# Mutating a minibinder against a Collinsella sigma factor

The target is a sigma-70 family RNA polymerase sigma factor from Collinsella.

Target sequence: MVPILRRGEISPTLAQFRLYWFVALDMERQKTRRKIDLMRPEGDPRRERALYCMGRQEEVLDRAYADMREMAPTVGERAVEVITAHYLEGEDWHDLSARIGIAYDKCKKIAYRAFREYDAAT

Starting binder sequence: MKKSDIINELIEALENAKNKSEAIDAILETKSFYFVLGPSLGKKLVKGGRKFFKKNADDLEDIDDLSPKKVKKLADDLLKALKKAQA

Here is the predicted structure of the unmutated complex.
Amino acid sequence: MVPILRRGEISPTLAQFRLYWFVALDMERQKTRRKIDLMRPEGDPRRERALYCMGRQEEVLDRAYADMREMAPTVGERAVEVITAHYLEGEDWHDLSARIGIAYDKCKKIAYRAFREYDAAT
Amino acid sequence: MKKSDIINELIEALENAKNKSEAIDAILETKSFYFVLGPSLGKKLVKGGRKFFKKNADDLEDIDDLSPKKVKKLADDLLKALKKAQA
């Protein structure tokens, strides 16, 4: 049974995976900038920031993959494929839709339903 | 590392974004730092930023599909939230 959400409430699992999404996408988009910053001298604030944030973001994504593995028995293989590709690996919804042959809106619905199903089971 | 320096650089990135891609980069970097730094950012800054990200969550998930005008509006709104929280 899917838990009853109050007005304005968002699925806790969806909210968590949106945070994973922002981290995954930010890491992908920052790759070149981080490569440059990591070559700066020790003590440079830009290098120190890059090291700190990269380490923290990697820890976050390790937790994301662990969470996905925990969800897998409840939500099924198709949901795992969709959620991993978009939320953990940063694939755009349109590219994912084209690659797996499922309509753009349905890819999103698969993910959102899976998050609610997991909320209900936990 | 100094958290105020990071926030100032994020504000600078939002102010200096010249196109949709740069604005998206600045917005996503800001969200990532909010998640990474969390409660250590101070109450006022956390509240302002998280309100923005909660309000705009659906649009931000599809941010690459938004018009450049909409992305600029989002970046400007985020910039305002950060500046108010810094004061």
């Amino acid at each position: 049974m899917v838990p009853i959400l109050r007005r304005g409430e968002i699925s806790p699992t969806l909210a968590q995976f949106r945070l994973y999404w922002f981290v995954a996408l930010d890491m992908e988009r920052q790759k070149t900038r981080r490569k440059i910053d990591l070559m700066r001298p020790e003590g440079d604030p830009r290098r120190e920031r890059a090291l700190y944030c990269m380490g923290r973001q990697e820890e976050v994504l390790d937790r994301a993959y662990a969470d996905m593995r925990e969800m897998a028995p409840t939500v099924g293989e198709r949901a795992v494929e969709v959620i991993t590709a978009h939320y953990l690996e940063g694939e755009d919804w349109h590219d994912l839709s084209a690659r797996i042959g499922i309509a753009y809106d349905k890819c999103k619905k698969i993910a959102y339903r899976a998050f609610r199903e997991y909320d209900a089971a936990t | 590392m100094k958290k105020s320096d990071i926030i100032n650089e994020l504000i600078e990135a939002l102010e200096n974004a010249k196109n949709k891609s740069e604005a998206i980069d600045a917005i996503l970097e800001t969200k990532s730092f909010y998640f990474v730094l969390g409660p250590s950012l101070g109450k006022k800054l956390v509240k302002g930023g998280r309100k923005f990200f909660k309000k705009n969550a659906d649009d931000l998930e599809d941010i690459d599909d938004l018009s450049p005008k909409k992305v600029k509006k989002l970046a400007d709104d985020l910039l305002k939230a950060l500046k108010k929280a810094q004061a």

All structures and changes in binding described here are computed predictions, not laboratory measurements.

## Leu28Ile and Glu61Gln

Modeling suggests that, with Leu28Ile and Glu61Gln, the binder gains a great deal of affinity. The starting design has no reliable placement on the target, but this mutant does. Ile28, in the binder's second helix, rests against target Phe22, Leu25 and Asp26. Gln61, in the third helix, hydrogen bonds to target Arg18 and touches target Trp21. A hydrophobic contact paired with a directional polar one plausibly helps settle the binder, though neither mutation can be credited alone. This becomes the working design.

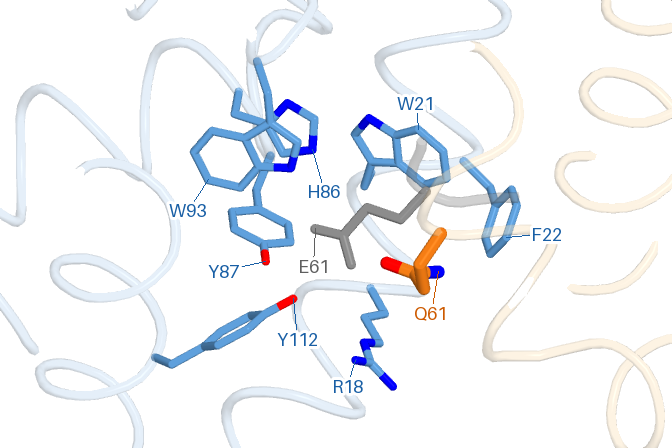
Glu61Gln, with the old side chain gray, the new one orange, and target residues including Arg18, Trp21 and Phe22 blue. In every panel, a dashed line is a polar contact in that particular model; the text follows the consensus of the predictions, so the two can differ.

## Asp25Trp and Asp64Arg

With Asp25Trp and Asp64Arg, the predicted interface is far worse than that of the working design. Binder Asp25, in helix 2, and Asp64, in helix 3, both form salt bridges with target Arg29. The mutant removes both acids, adds bulk and a positive charge, and can no longer be placed reliably. Depriving that arginine of its partners is a likely cause. Neither mutation is kept.

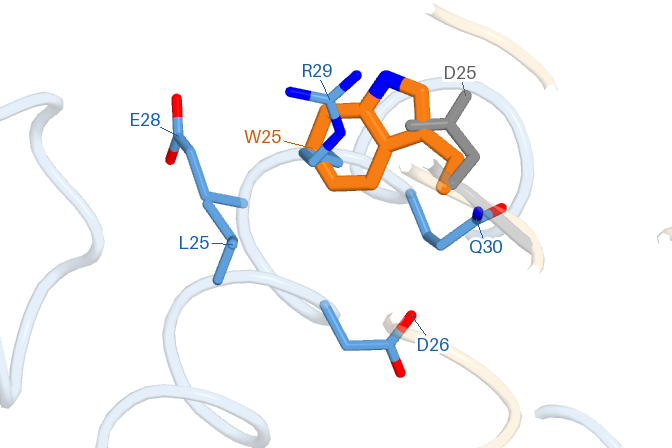
Asp25Trp laid onto the earlier design's pose, near target Leu25, Asp26 and Arg29.

## Glu9Trp and Ile24Val

What Glu9Trp and Ile24Val do, basically, is boost predicted binding by a wide margin. In helix 1, binder position 9 gives up a salt bridge to target Arg49 but still lies against it, now with an aromatic ring, a surface well suited to arginine. In helix 2, the smaller Val24 keeps its predecessor's contact with target Arg29. Other contacts shift too, with binder Met1 reaching target Glu48, so the gain may have several sources. Both mutations enter the working design.

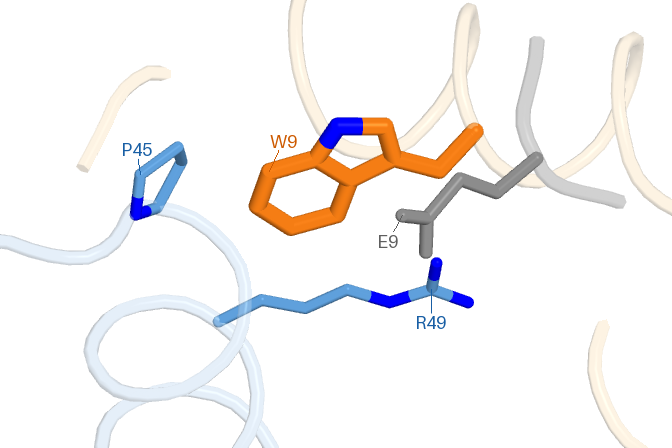
Glu9Trp beside target Pro45 and Arg49.

## Trp9Glu and Gln61Glu

Carrying Trp9Glu and Gln61Glu, the modeled complex appears far less stable than that of the working design. Both mutations restore starting residues, and both make salt bridges: binder Glu9 with target Arg49, and binder Glu61 with target Arg18. A salt bridge is not automatically an improvement, since charged groups must shed water to pair up. That cost, or the loss of tryptophan's broad surface, may explain the result. Trp9 and Gln61 stay in the binder.

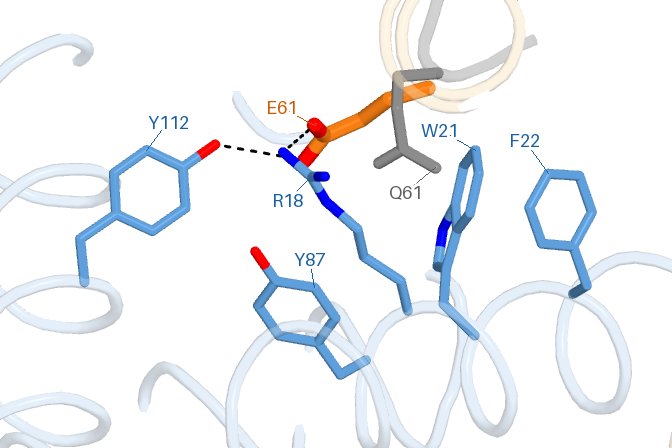
Gln61Glu with target Arg18, Trp21 and Tyr112 among its neighbors.

## Leu60Met and Asp64Phe

Note that Leu60Met and Asp64Phe, both in helix 3, are expected to strengthen the complex. Binder Leu60 only grazes target Trp21 and Phe22, whereas the longer, flexible methionine settles against Phe22. Binder Phe64 trades the aspartate's salt bridge with target Arg29 for packing against target Trp21, Leu25 and Arg29. This largely hydrophobic patch seems to reward nonpolar cover, and the pair is carried forward.

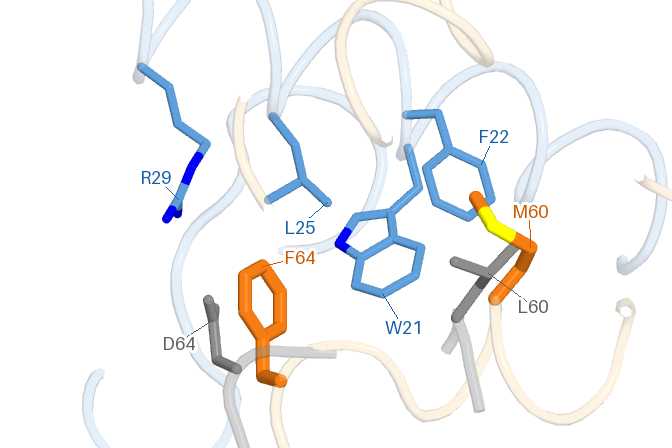
Asp64Phe and Leu60Met with target Trp21, Phe22, Leu25 and Arg29.

## Phe35Leu

Against the working design, the Phe35Leu mutant loses on predicted affinity. The phenylalanine, in binder helix 2, spans target Leu19, Tyr20, Val23 and Val60, while leucine holds only Leu19. Binder Val36 also loses touch with target Val23. Leucine is still hydrophobic but apparently fits this patch less well, and the mutation is dropped.

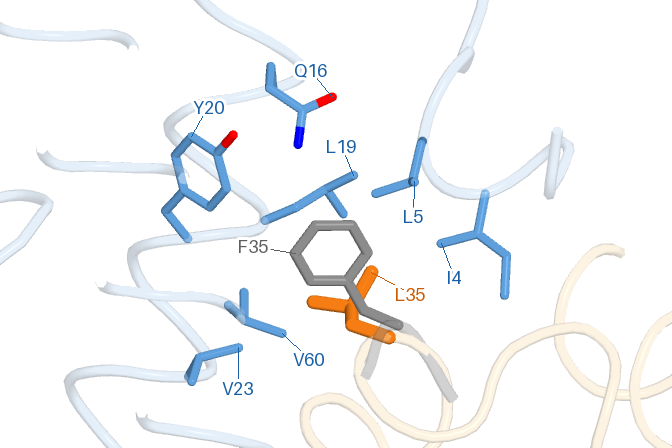
Phe35Leu among target residues including Leu19, Tyr20, Val23 and Val60.

## Val24Gln

Modeling suggests that, with Val24Gln, the binder retains about the same affinity. In the current working design, Val24 of helix 2 makes no consistent contact with the target, and glutamine merely brushes target Arg29. A position so peripheral probably has little stake in whether its side chain is polar. The working design keeps valine.

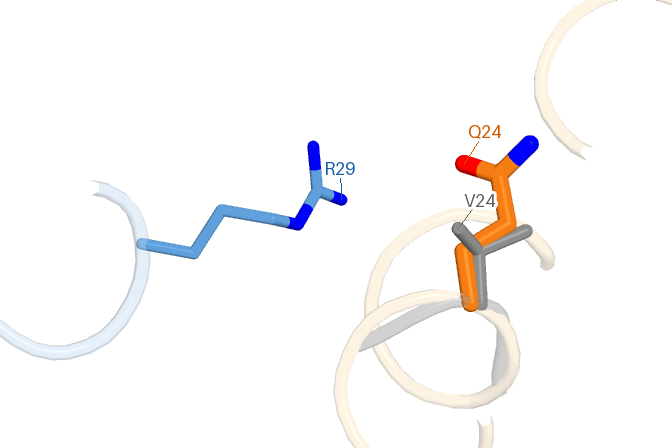
Val24Gln next to target Arg29.

## Ser32Thr

The computed interface for Ser32Thr is much worse than that of the working design. Binder Ser32, in helix 2, sits against target Val23 and Asp26 and hydrogen bonds to target Gln57. Threonine keeps all this, adding contact with target Phe22 and a hydrogen bond to Asp26, so the local contacts do not explain the loss. Its extra methyl group may nudge the helix, since binder Ile28 parts from target Arg29 and binder Phe33 from target Gln57. Serine stays.

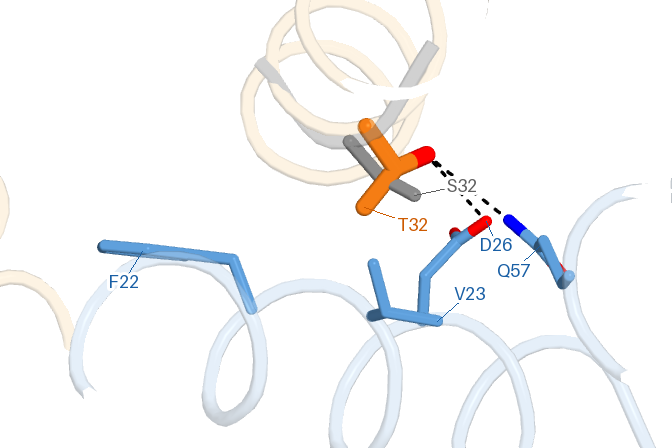
Ser32Thr with target Phe22, Val23, Asp26 and Gln57.

## Ser21Asp and Asp25Ser

In essence, Ser21Asp and Asp25Ser sharply reduce predicted binding, leaving no dependable bound arrangement. Both sit in binder helix 2, where Ser21 has no lasting target contact and Asp25 forms a salt bridge with target Arg29. An acid one helical turn away apparently cannot stand in for that bridge, although it could also be doing harm of its own. The pair is discarded.

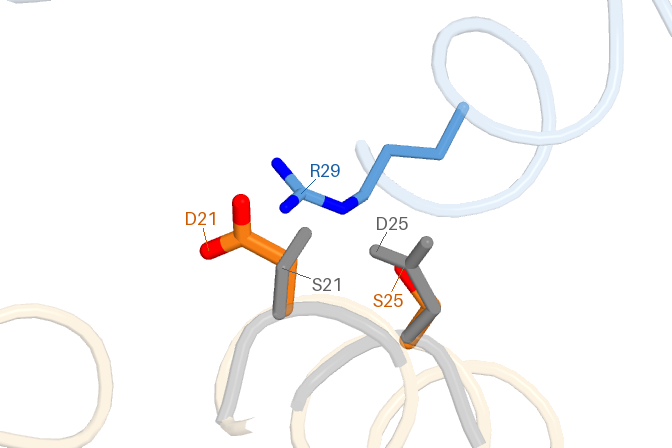
Asp25Ser and Ser21Asp laid onto the earlier design's pose, with target Arg29.

## Asp25Gln and Val36Ser

With Asp25Gln and Val36Ser, the predicted complex appears far less stable, and its geometry becomes uncertain. Binder Val36, further along helix 2, normally nestles among target Val23, Arg56, Gln57 and Val60, with a backbone hydrogen bond to Arg56. Serine offers much less nonpolar surface there, while binder Gln25 lacks the charge to pair with target Arg29. Either loss could matter, and neither mutation is kept.

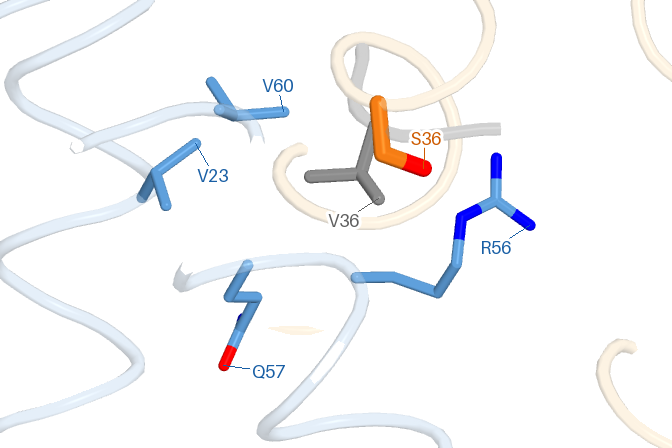
Val36Ser laid onto the earlier design's pose, among target Val23, Arg56, Gln57 and Val60.

## Gln61Trp

Gln61Trp is expected to weaken the complex. The glutamine in binder helix 3 both touches target Arg18 and hydrogen bonds to it. Tryptophan keeps the packing and reaches target Phe22, but the hydrogen bond goes, as does the contact between binder Phe64 and target Arg29. The polar interaction seems to be worth more here than added bulk, so glutamine remains.

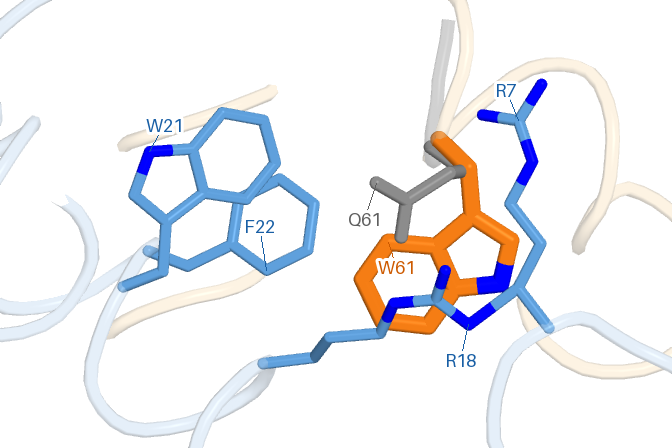
Gln61Trp with target Arg7, Arg18, Trp21 and Phe22.

## Met1Phe and Ile28Ala

Compared with the working design, the mutant bearing Met1Phe and Ile28Ala loses heavily on predicted affinity and finds no convincing position on the target. Met1, in the binder's opening loop, had lain against target Glu48, Arg49 and Tyr52, and binder Ile28 against target Leu25, Asp26 and Arg29. Alanine probably leaves a gap, and a rigid ring may fit worse than methionine, but the effects cannot be separated. Both are set aside.

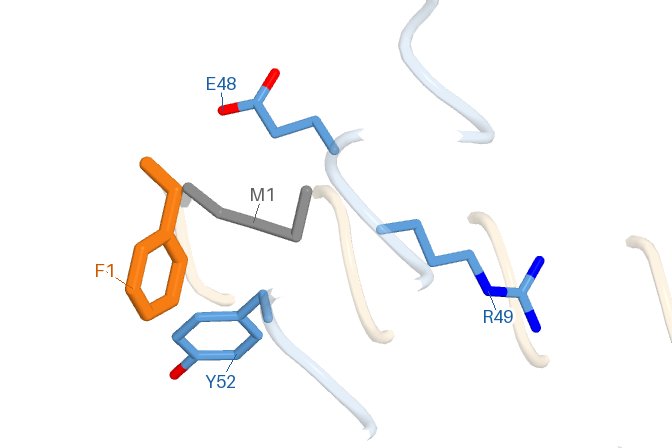
Met1Phe laid onto the earlier design's pose, near target Glu48, Arg49 and Tyr52.

## Phe35Leu and Met60Ile

Modeling suggests that, with Phe35Leu and Met60Ile, the binder loses much of its affinity. Binder Leu35 touches target Leu19 and Val23 but misses Tyr20 and Val60. Binder Ile60 still meets target Phe22, as methionine does. Because the drop exceeds that for Phe35Leu alone, Met60Ile probably adds a cost, perhaps because a side chain branched near the backbone adapts less readily. The working design is unchanged.

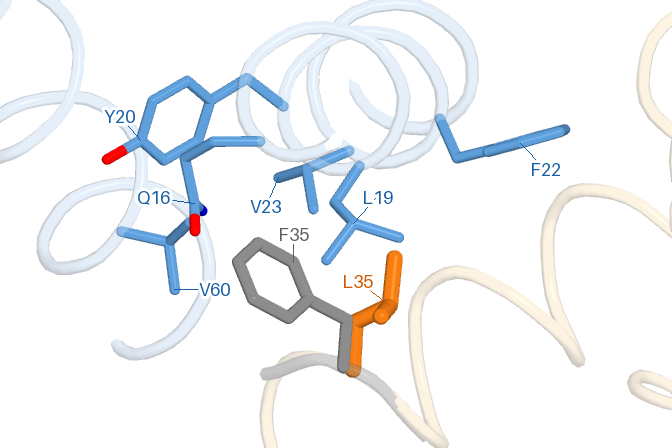
Phe35Leu near target Leu19, Tyr20, Phe22, Val23 and Val60.

## Lys31Val and Phe35Gly

With Lys31Val and Phe35Gly, the predicted interface is about equal to that of the working design. Binder Val31, in helix 2, rests on target Phe22 as the lysine does, while binder Gly35 only skims target Met1, Leu19 and Val60. Given the cost of leucine at position 35, this is surprising, and the contacts do not really explain it. The valine, or a new contact between binder Ile63 and target Phe22, might compensate. The pair is not adopted.

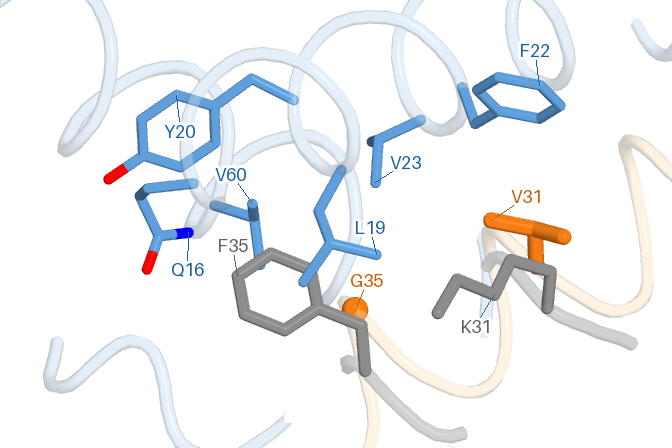
Phe35Gly and Lys31Val with target residues including Leu19, Phe22 and Val60.

## Asp25Asn and Ser32Leu

What Asp25Asn and Ser32Leu do is cut predicted binding severely, with no trustworthy placement remaining. Asparagine preserves the shape of binder Asp25 but not the charge that pairs with target Arg29. Leucine cannot make binder Ser32's side-chain hydrogen bond to target Gln57, and it may crowd a site where even threonine fares poorly. Neither is carried forward.

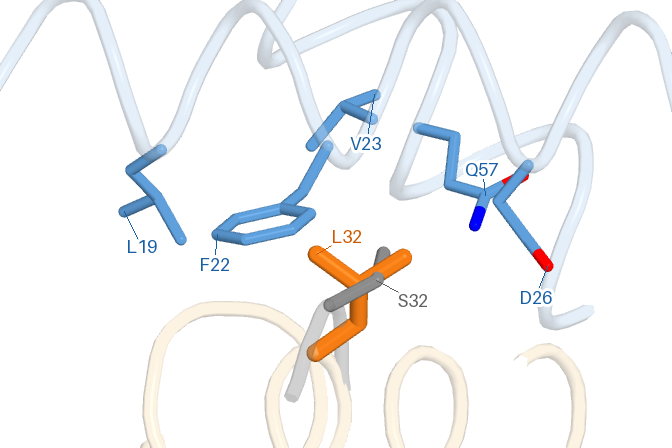
Ser32Leu near target Phe22, Val23, Asp26 and Gln57.

## Ile28Trp and Glu29Tyr

Carrying Ile28Trp and Glu29Tyr, the modeled complex looks far less stable and has no well-defined arrangement. Binder Glu29, in helix 2, sits close to the like-charged target Asp26 but also forms salt bridges with target Arg33 and Arg49. Tyrosine removes those attractions along with the repulsion, and tryptophan may overfill binder Ile28's place beside target Leu25. The working design keeps its smaller residues.

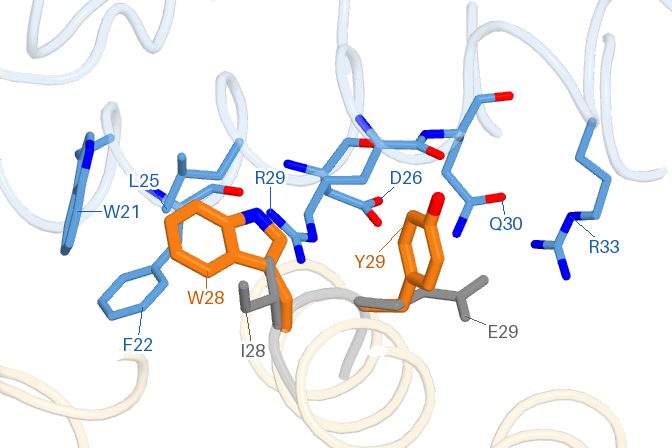
Glu29Tyr and Ile28Trp laid onto the earlier design's pose, near target Leu25, Asp26, Arg29 and Arg33.

## Phe33Met

Note that Phe33Met is expected to strengthen the complex. At this helix 2 position, both side chains lie against target Cys53 and Gln57, so the visible differences are elsewhere. Binder Ser32 gains a hydrogen bond to target Asp26, binder Leu37 reaches target Arg56, and binder Glu29 no longer holds its charge close to target Asp26. Although some packing on target Arg29 is lost, flexible methionine may let the helix seat better. It joins the working design.

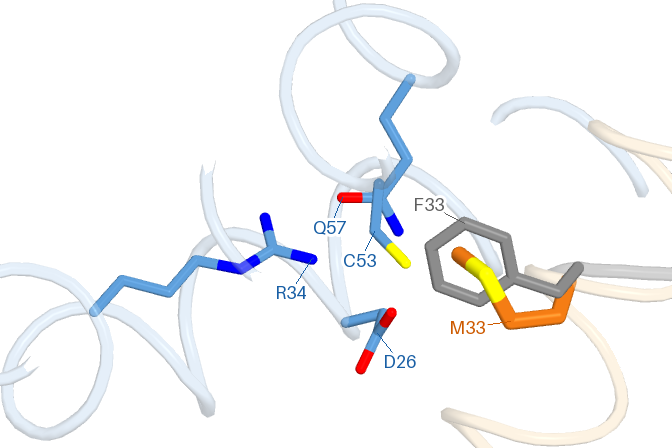
Phe33Met with target Asp26, Arg34, Cys53 and Gln57.

## Asp25Gln and Asp58Met

Against the working design, the mutant with Asp25Gln and Asp58Met loses on predicted affinity. Binder Gln25 replaces the salt bridge to target Arg29 with packing on that residue and hydrogen bonds to it and to target Asp26. Binder position 58, in helix 3, makes no steady contact with either side chain, so the missing charge at position 25 is the likelier, though unproven, cause. Both mutations are dropped.

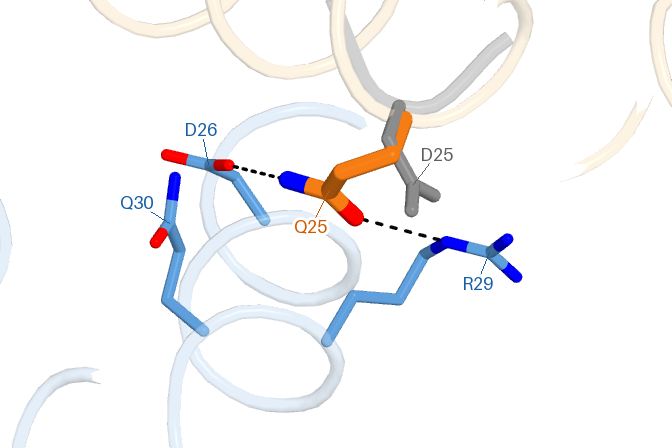
Asp25Gln beside target Asp26, Arg29 and Gln30.

## What this target wants from a binder

The best design overall carries Glu9Trp, Ile24Val, Leu28Ile, Phe33Met, Leu60Met, Glu61Gln and Asp64Phe. It has a confidently modeled interface and is predicted to bind far better than the starting design.

Final binder sequence: MKKSDIINWLIEALENAKNKSEAVDAIIETKSMYFVLGPSLGKKLVKGGRKFFKKNADDMQDIFDLSPKKVKKLADDLLKALKKAQA

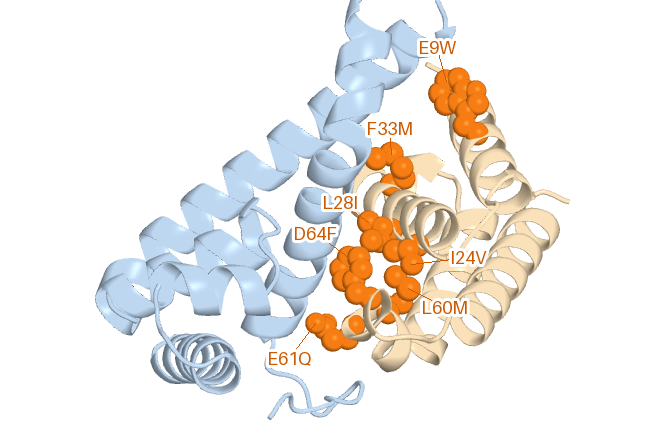
The whole final complex, with the target pale blue, the binder pale orange, and side chains that differ from the start as orange spheres.

The predictions favor an interface built on binder helix 2. They prefer aspartate at position 25, facing target Arg29: every mutant replacing it fares worse, although each also carries a second change. Binder Glu29 supplies another salt bridge, to target Arg33. Position 32 favors a small serine that hydrogen bonds to target Asp26 and Gln57, and position 33 favors methionine over phenylalanine. Binder Ile28, Phe35 and Val36 provide the hydrophobic packing, though the ring at 35 appears dispensable when position 31 is valine.

On either side, the predictions favor nonpolar cover with one polar anchor. Binder Met60 and Phe64 cover target Trp21, Phe22 and Leu25, while neutral binder Gln61 hydrogen bonds to target Arg18. Binder Met1 and Trp9 lie against target Arg49.

The changes to avoid, by these predictions, are enlarging binder position 32, putting leucine at 35 or tryptophan at 61, and removing the acid at 25. Paired mutations also caution against very small or very large residues at 28, serine at 36 and isoleucine at 60. Finally, a target arginine does not always call for an acid: the favored design has aromatic residues at positions 9 and 64, where acids could form salt bridges.